Target, a tetratricopeptide repeat protein from Micromonospora (possibly a single domain of it): MPLSASQLLTKALHLLDRGDIEGGETLLRQAAGSSAETADSVTAVTALCCLGELLVQQGRRTEAVETLRSCLAVPLPDDLAEVCAAERATARQHLADLA

Starting binder, a nanobody (VHH): QVQLQESGGGLVQAGGSLRLTCALSERASNPRILGWFRQPPGKEREFVASLYTSVGITHYTDSVKGRFTISRDNAENTLYLQMNSLKTEDTAVYYCAATNLALMRGNEAKYYWGQGTQVTVSS

The predicted pose of the binder on its target:
């Protein structure tokens, strides 16, 4: 069975915590794609926020802007907006800093 | 600003258990990542466990995996570290930490830190 978006995100964060940047980025991108297909909005916002911040840290400005904008574009029901408020605020701050 | 205060440290025999508590003082703050670090005698502070608050994902350093559990009580604004099957190598000052960054890995100077609680595991 393929990994769920949440499982992909979990593995990605584990790899990043161990210093495997390339592996972590690959799985963050897969988690974002899979979460969109399954309407897992919290995983999608989290994966895109984490990916955007990683790209900022690496100086990959164009990719970071695209990714952070995608994070903010994830549709969220009103009851999930508060759950993801910190991620969305972080994404907005990074975009402001990159402008 | 988040303020963090650890408690629950002490002296415990090898094989025993201990639960550390970290009180978060700022009610409006909801840090993106909460974690535990430890500093063994004569060594640098090292990562133990983390919790990504929005998704509930946890991570553990290999040496504690299966023995330690990080958890959170949002109603009490409290982070826990349940430490089972303790070993003498677990002796350290334990710190809780919080960050609003998207990733735990990064500049530790940007984390909010508690003052630490001593855990001593005797044989």
């Amino acid at each position: 069975m393929p990994l769920s978006a949440s499982q992909l995100l979990t593995k990605a964060l584990h790899l990043l915590d161990r210093g495997d940047i390339e592996g972590g980025e690959t799985l963050l991108r897969q988690a974002a794609g899979s979460s969109a297909e399954t309407a897992d909005s919290v995983t999608a916002v989290t994966a895109l926020c984490c990916l955007g911040e990683l790209l900022v840290q690496q100086g990959r400005r164009t990719e970071a802007v695209e990714t952070l904008r995608s994070c903010l574009a994830v549709p969220l029901p009103d009851d999930l907006a508060e759950v993801c408020a910190a991620e969305r605020a972080t994404a907005r701050q990074h975009l402001a800093d990159l402008a | 600003q988040v303020q963090l205060q650890e408690s629950g440290g002490g002296l415990v025999q090898a094989g025993g258990s201990l639960r550390l508590t970290c009180a978060l003082s700022e009610r409006a703050s909801n840090p993106r990542i909460l974690g535990w670090f430890r500093q063994p005698p004569g060594k640098e502070r090292e990562f133990v466990a983390s919790l990504y608050t929005s998704v509930g994902i946890t991570h553990y350093t290999d040496s504690v995996k299966g023995r330690f559990t990080i958890s959170r009580d949002n109603a009490e604004n409290t982070l826990y570290l349940q430490m089972n099957s303790l070993k003498t190598e677990d002796t350290a000052v334990y710190y809780c930490a919080a960050t609003n960054l998207a990733l735990m890995r990064g500049n530790e100077a940007k984390y909010y830190w508690g003052q630490g609680t001593q855990v001593t595991v005797s044989s």

The site is a helical surface of the target, where Leu9, Leu13, Thr46 and Cys50 lie among the acidic Asp17, Glu53, Glu82 and Glu87. All three CDR loops of the nanobody reach it. Numbering is sequential along each chain, without an antibody scheme. All structures and shifts in binding described here come from computation, not experiment. Each step edits the incumbent, the best design so far, and is compared with it. Edited residues belong to the binder, and the residues they touch belong to the target.

Step 1 is Ile57Leu+Met104Leu. In CDR2, Ile57 packs against Leu9, Thr10 and Leu13, while Met104 in CDR3 grazes Asp17. Predicted affinity falls, and the starting design stays. The variant has no reliable pose, but moving the branch point of residue 57 may spoil its fit against the helix.

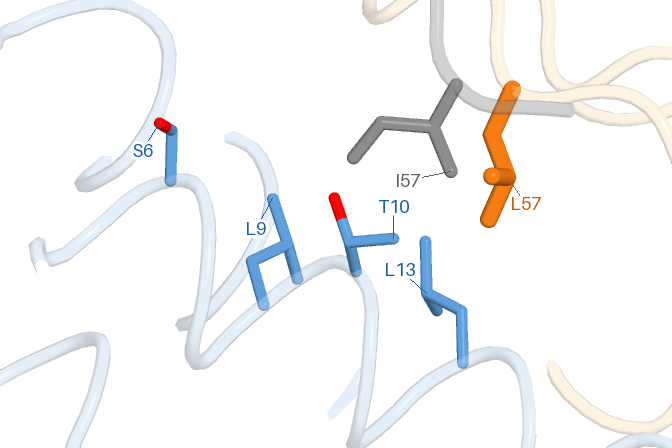
Ile57Leu beside target Leu9, Thr10 and Leu13, with the old side chain gray, the new one orange and target residues blue. Each close-up shows one of several predicted models, with close polar atoms joined by dashes; a bond that most other predictions lack is treated as absent in the text.

Step 2, Tyr52Thr+Arg105Asn, replaces a CDR2 ring lying on Leu13 and a CDR3 arginine resting on Gly19. Predicted affinity drops sharply, and the pair is discarded. No dependable pose emerges. Both side chains become shorter, so either could leave target surface uncovered.

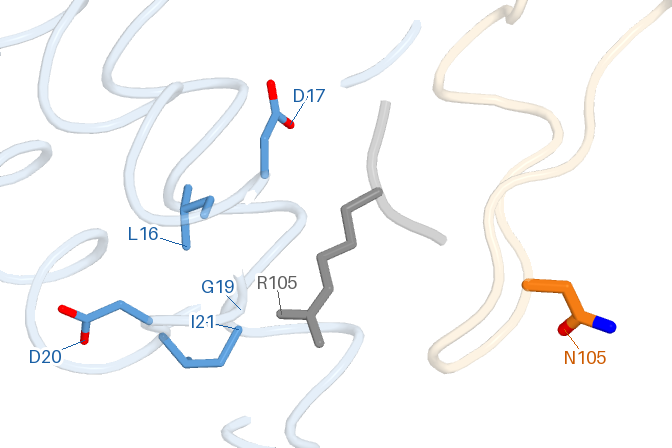
Arg105Asn, superposed on the earlier pose, near target Asp17, Gly19 and Asp20.

Step 3 tries Arg32Tyr+Leu103Phe. Arg32 in CDR1 packs on Ala86 and forms a salt bridge with Glu87. Leu103 in CDR3 touches Cys50 and Leu54, and its backbone hydrogen-bonds to Glu53. A large fall in predicted affinity rules the variant out. Its placement is uncertain, though tyrosine cannot supply the charge pairing and phenylalanine may be too bulky.

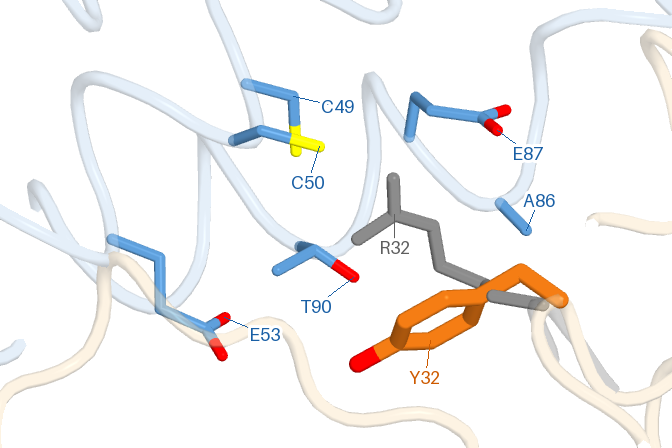
Arg32Tyr, superposed on the earlier pose, near target Glu53, Ala86 and Glu87.

Step 4, Thr53Trp+Gly106Arg, alters a CDR2 and a CDR3 position, neither in steady contact with the target. Predicted affinity rises, and this becomes the incumbent. Trp53 still makes no steady contact, but Arg106 packs on Asp17. Binder Arg32 gains a salt bridge to target Glu53, while binder Ala102 loses its packing on Cys49 and Cys50 and its backbone bond to Glu53. Added positive charge plausibly suits this acidic surface, although neither edit can be credited alone.

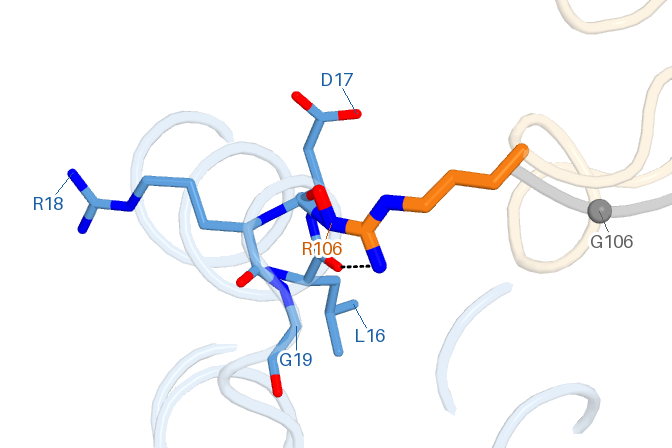
Gly106Arg near target Leu16 and Asp17, with the old binder superposed on the new pose.

Step 5 is Ser54Asp+Leu103Phe. Ser54 in CDR2 hydrogen-bonds to Thr46 and Glu87 and touches Val83; Leu103 now lies against Glu53 and Leu54. Predicted affinity falls steeply, so the incumbent stands. No pose is trustworthy, but aspartate would replace a hydrogen-bond donor with a negative charge beside target Glu87, a likely repulsion.

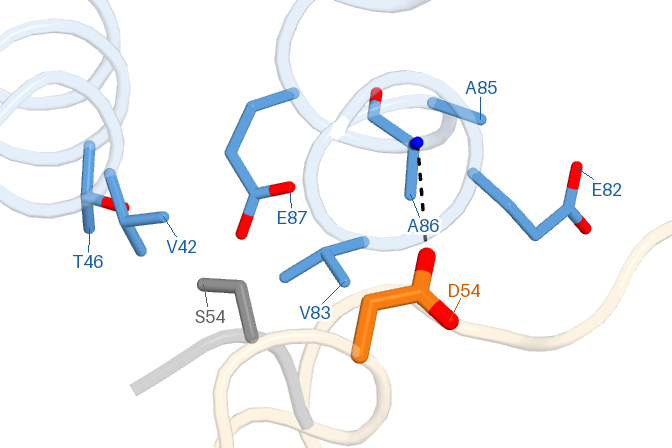
Ser54Asp near target Thr46, Val83 and Glu87.

Step 6 combines Arg32Tyr+Leu101Lys. Arg32 bridges both Glu53 and Glu87, whereas Leu101 in CDR3 only brushes Glu53. The result is lower predicted affinity, and neither edit is kept. Tyr32 packs on Cys49 and Glu87 without salt bridges, and Lys101 hardly reaches Glu53. New backbone bonds from binder Asn100 and Ala102 to target Thr90 and Glu53 apparently cannot make up for the lost charge pairs.

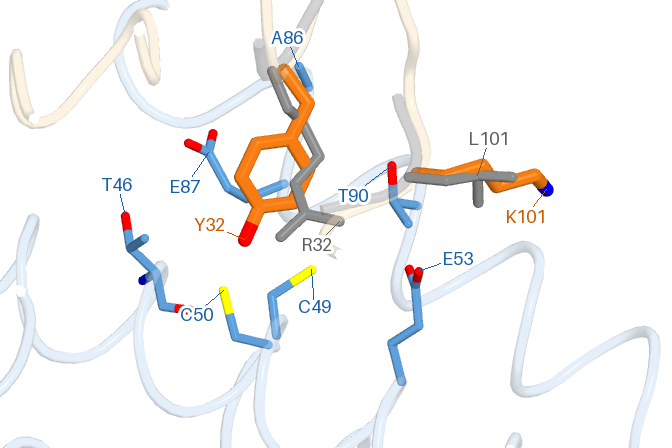
Arg32Tyr+Leu101Lys near target Cys49, Glu53 and Glu87.

Step 7 makes two CDR3 edits, Ala102Leu+Met104Ala. Ala102 lightly touches Cys50 and Glu53, and Met104 skims Gln57. Predicted affinity goes up, and both edits are carried forward. Leu102 packs on Cys50 and Glu53 and restores the backbone bond to Glu53, while Ala104 has no steady contact. Binder Tyr52 also gains packing on target Glu87. Leucine probably fills space that alanine left open, though trimming the methionine may contribute.

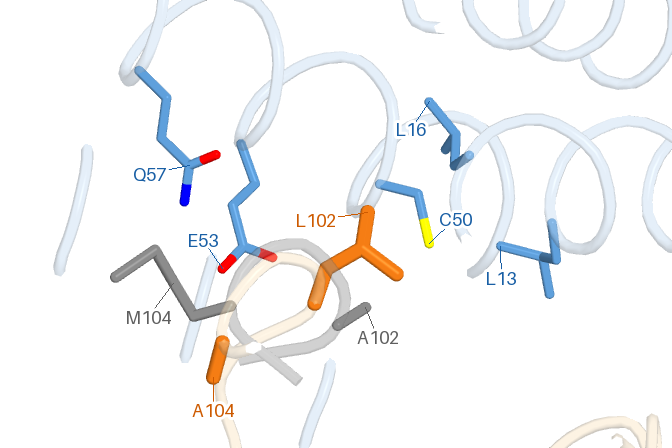
Ala102Leu+Met104Ala near target Cys50, Glu53 and Gln57.

Step 8 tests Tyr52Asn+Asn100Trp. Tyr52 now packs on Leu13, Thr46, Cys50 and Glu87 and hydrogen-bonds to the last of these. Asn100 in CDR3 is only loosely in touch with Glu53, Ala86 and Thr90. Predicted affinity plunges, leaving the incumbent in place. The pose is unresolved; asparagine likely cannot cover the ring's footprint, and tryptophan may crowd the loop.

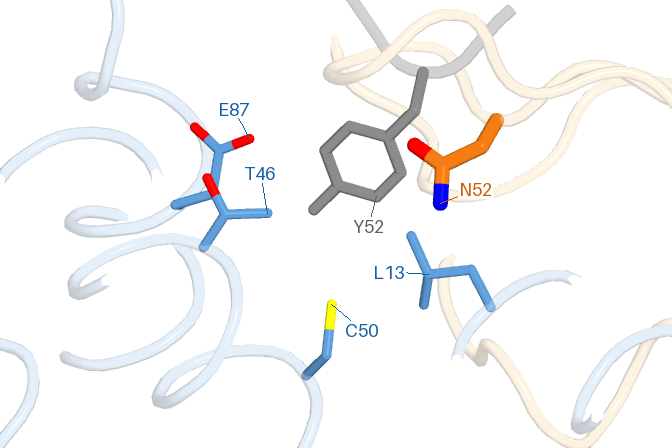
Tyr52Asn among target Leu13, Thr46, Cys50 and Glu87.

Step 9 is Arg27Asn+Leu102Ile. Arg27 in CDR1 has no stable partner, and Leu102 sits on Cys50 and Glu53. Predicted affinity declines, and the edits are dropped. Asn27 makes no steady contact either. Ile102 keeps the packing but loses the backbone bond to Glu53, perhaps because branching next to the main chain shifts the loop.

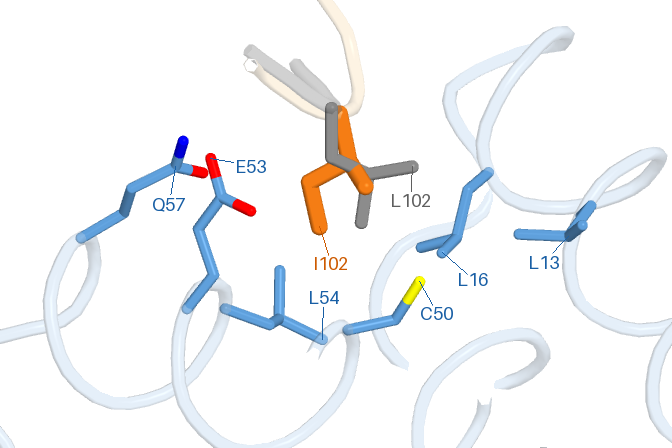
Leu102Ile beside target Cys50 and Glu53.

Step 10, Arg27Gln+Tyr52Glu, changes the same unpartnered arginine and the ring spanning Leu13, Thr46, Cys50 and Glu87. The variant is rejected with a large fall in predicted affinity. It cannot be placed with confidence, but glutamate would both give up aromatic packing and bring like charge toward target Glu87.

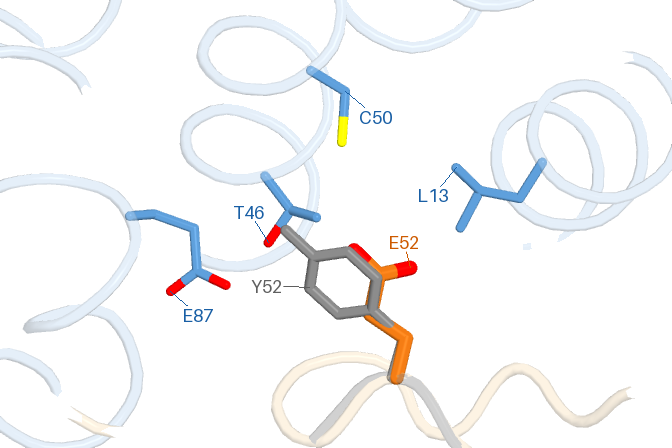
Tyr52Glu, superposed on the earlier pose, near target Leu13, Cys50 and Glu87.

Step 11 pairs Arg27Tyr+Leu101Ile, at one position without steady contact and another that grazes Glu53. Predicted affinity is essentially unchanged, and the incumbent is retained. The new side chains engage no more than the old, which suggests tolerant positions in this design. Elsewhere, binder Val55 gains packing on target Val42, and binder Arg105 a salt bridge to Asp17, without net benefit.

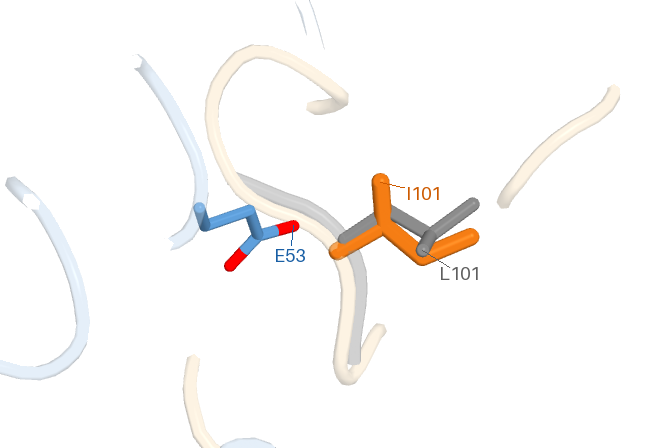
Leu101Ile beside target Glu53.

Step 12 is the single edit Pro31Phe, at a CDR1 residue in slight contact with Ala86. Predicted affinity rises, giving a new incumbent. Phe31 touches Ala86 just as lightly, but binder Arg27 now forms a salt bridge with target Glu82, and the backbone of binder Ser29 bonds to that of target Ala86. A salt bridge from binder Arg106 to Asp17 is lost. The benefit seems indirect: replacing the rigid proline may let CDR1 settle against the target.

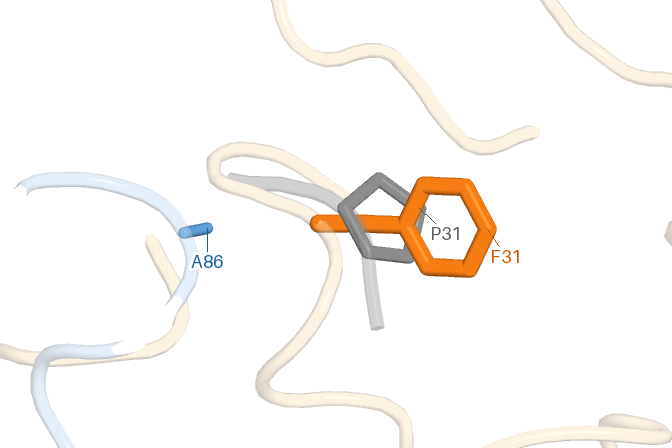
Pro31Phe beside target Ala86.

Step 13 introduces Ser29Trp+Val55Arg. Ser29 hydrogen-bonds to the backbone of Glu82 and Ala86, and Val55 in CDR2 packs on Leu9 and Thr46. Predicted affinity falls a long way, and the pair is set aside. Trp29 packs on Glu82 and Val83 but forms neither bond. Arg55 keeps the packing and adds hydrogen bonds to Ser6 and Thr43, yet binder Ser54 loses its bond to Thr46. The larger side chains may displace well-placed polar contacts.

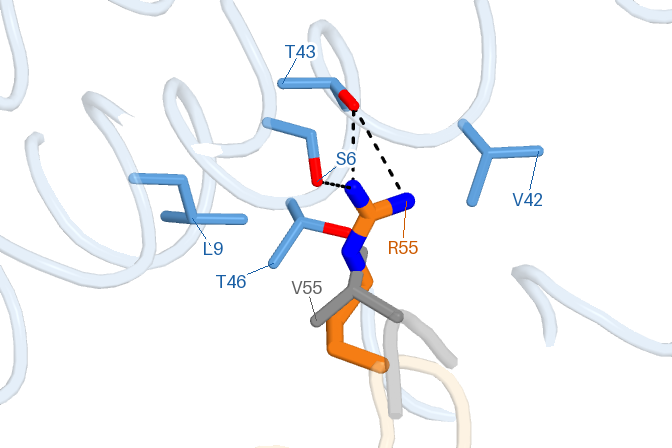
Val55Arg near target Ser6, Leu9, Thr43 and Thr46.

Step 14 is Arg32Lys+Tyr52Arg. Arg32 pairs with Glu53 and lies along Cys49, Ala86, Glu87 and Thr90; Tyr52 covers Leu13, Thr46 and Cys50 and bonds to Glu87. Predicted affinity is much lower, so the incumbent remains. No credible pose results. Positive charge alone appears insufficient, since lysine lacks arginine's flat guanidinium group and arginine is a poor substitute for a ring on nonpolar surface.

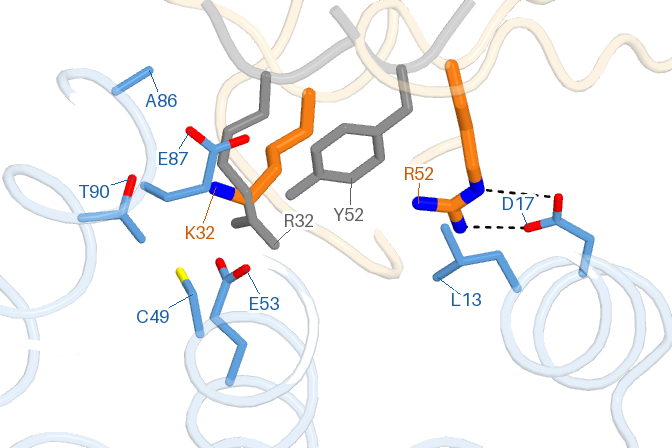
Arg32Lys+Tyr52Arg near target Leu13, Glu53 and Glu87.

Step 15, Val55Phe+Leu102Val, enlarges the residue on Leu9 and Thr46 and shrinks the one on Cys50 and Glu53. A steep drop in predicted affinity follows, and neither is adopted. With no reliable pose, the cause is open: phenylalanine may crowd its site, while valine branches near the backbone as Ile102 did.

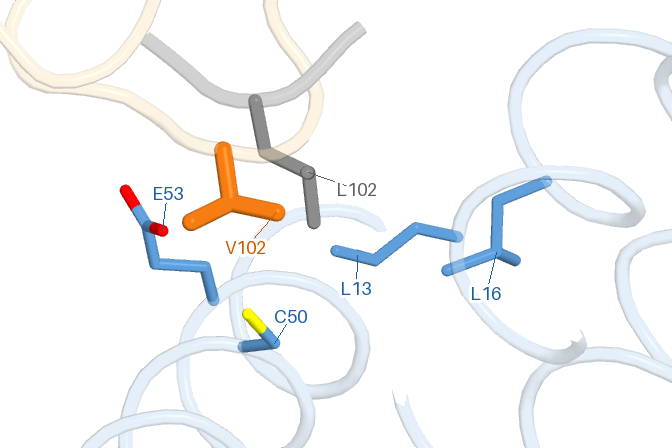
Leu102Val beside target Cys50 and Glu53.

Step 16 applies Val55Ile+Ile57Leu to the CDR2 residues that share Leu9 and also touch Thr46, Thr10 and Leu13. Predicted affinity falls sharply, and the incumbent is unchanged. Ile55 retains valine's contacts, but Leu57 comes off Leu9. Binder Thr58 loses its backbone bond to target His14, and binder His59 its packing on Asp17. Even conservative edits seem able to unseat this stretch.

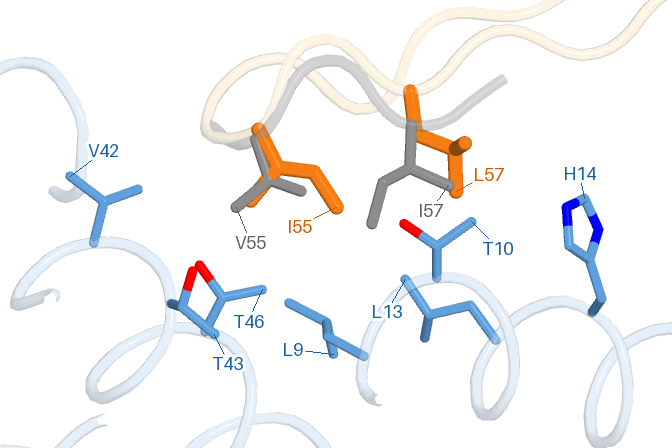
Val55Ile+Ile57Leu near target Leu9, Leu13, His14 and Thr46.

Step 17 is Val55Thr+Leu103Phe, with Val55 on Leu9 and Thr46 and Leu103 now on Leu16. Here predicted affinity drops heavily, and the edits are not kept. Thr55 loses Leu9, while Phe103 holds Leu16 and adds Gln57. Binder Arg106 gains a bond to the backbone of target Asp17, but binder Tyr52 loses Thr46, Cys50 and its hydrogen bond to Glu87. A more polar residue 55 or a bulkier residue 103 could each disturb the seating of the tyrosine.

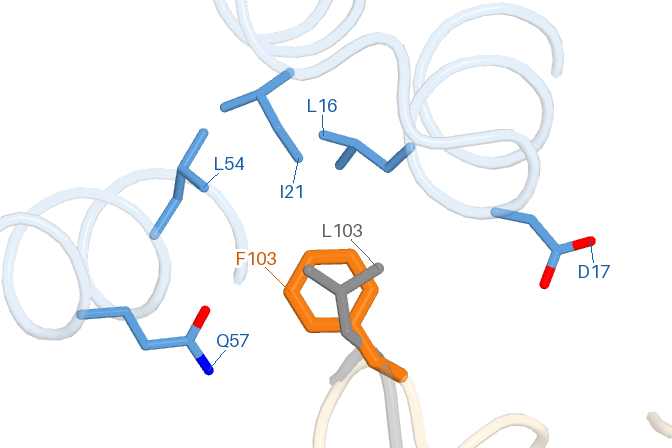
Leu103Phe near target Leu16, Leu54 and Gln57.

The best design is the incumbent from step 12, carrying Pro31Phe+Thr53Trp+Ala102Leu+Met104Ala+Gly106Arg. Its predicted affinity is far above that of the start, and its interface is modelled with confidence.

Final sequence: QVQLQESGGGLVQAGGSLRLTCALSERASNFRILGWFRQPPGKEREFVASLYWSVGITHYTDSVKGRFTISRDNAENTLYLQMNSLKTEDTAVYYCAATNLLLARRNEAKYYWGQGTQVTVSS

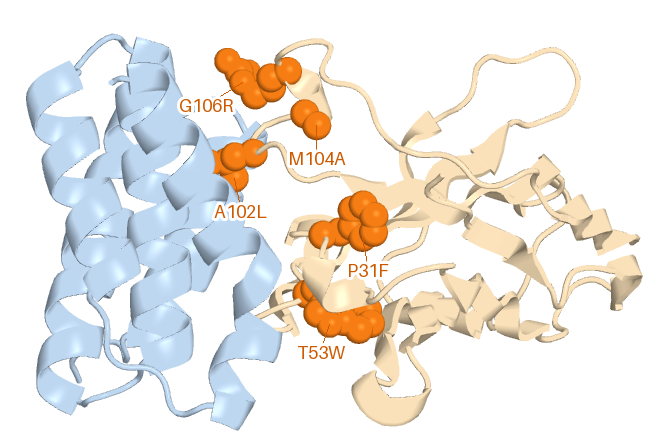
The final complex, with the target pale blue, the binder pale orange and side chains that differ from the start as orange spheres.

The predictions favor a binder with closely fitted nonpolar side chains flanked by arginines. Binder Tyr52 supplies a ring for target Leu13, Thr46 and Cys50 and a hydroxyl for Glu87, and Ser54 a small neutral donor for Thr46 and Glu87. Binder Val55 and Ile57 fit around target Leu9, Leu102 covers Cys50 and bonds through its backbone to Glu53, and Leu103 meets Leu16. Binder Thr58 and His59 hold target His14. Binder Arg27, Arg32 and Arg105 pair with target Glu82, Glu53 and Asp17, respectively, while phenylalanine in place of proline at 31 appears to help Ser29 reach the target backbone.

The predictions disfavor losing the binder's Tyr52 or Arg32, placing an acid near target Glu87, reshaping binder residues 55 and 57, or using bulk at 29, a β-branched residue at 102 or phenylalanine at 103. These cautions all come from paired edits, so each individual position's share remains an inference.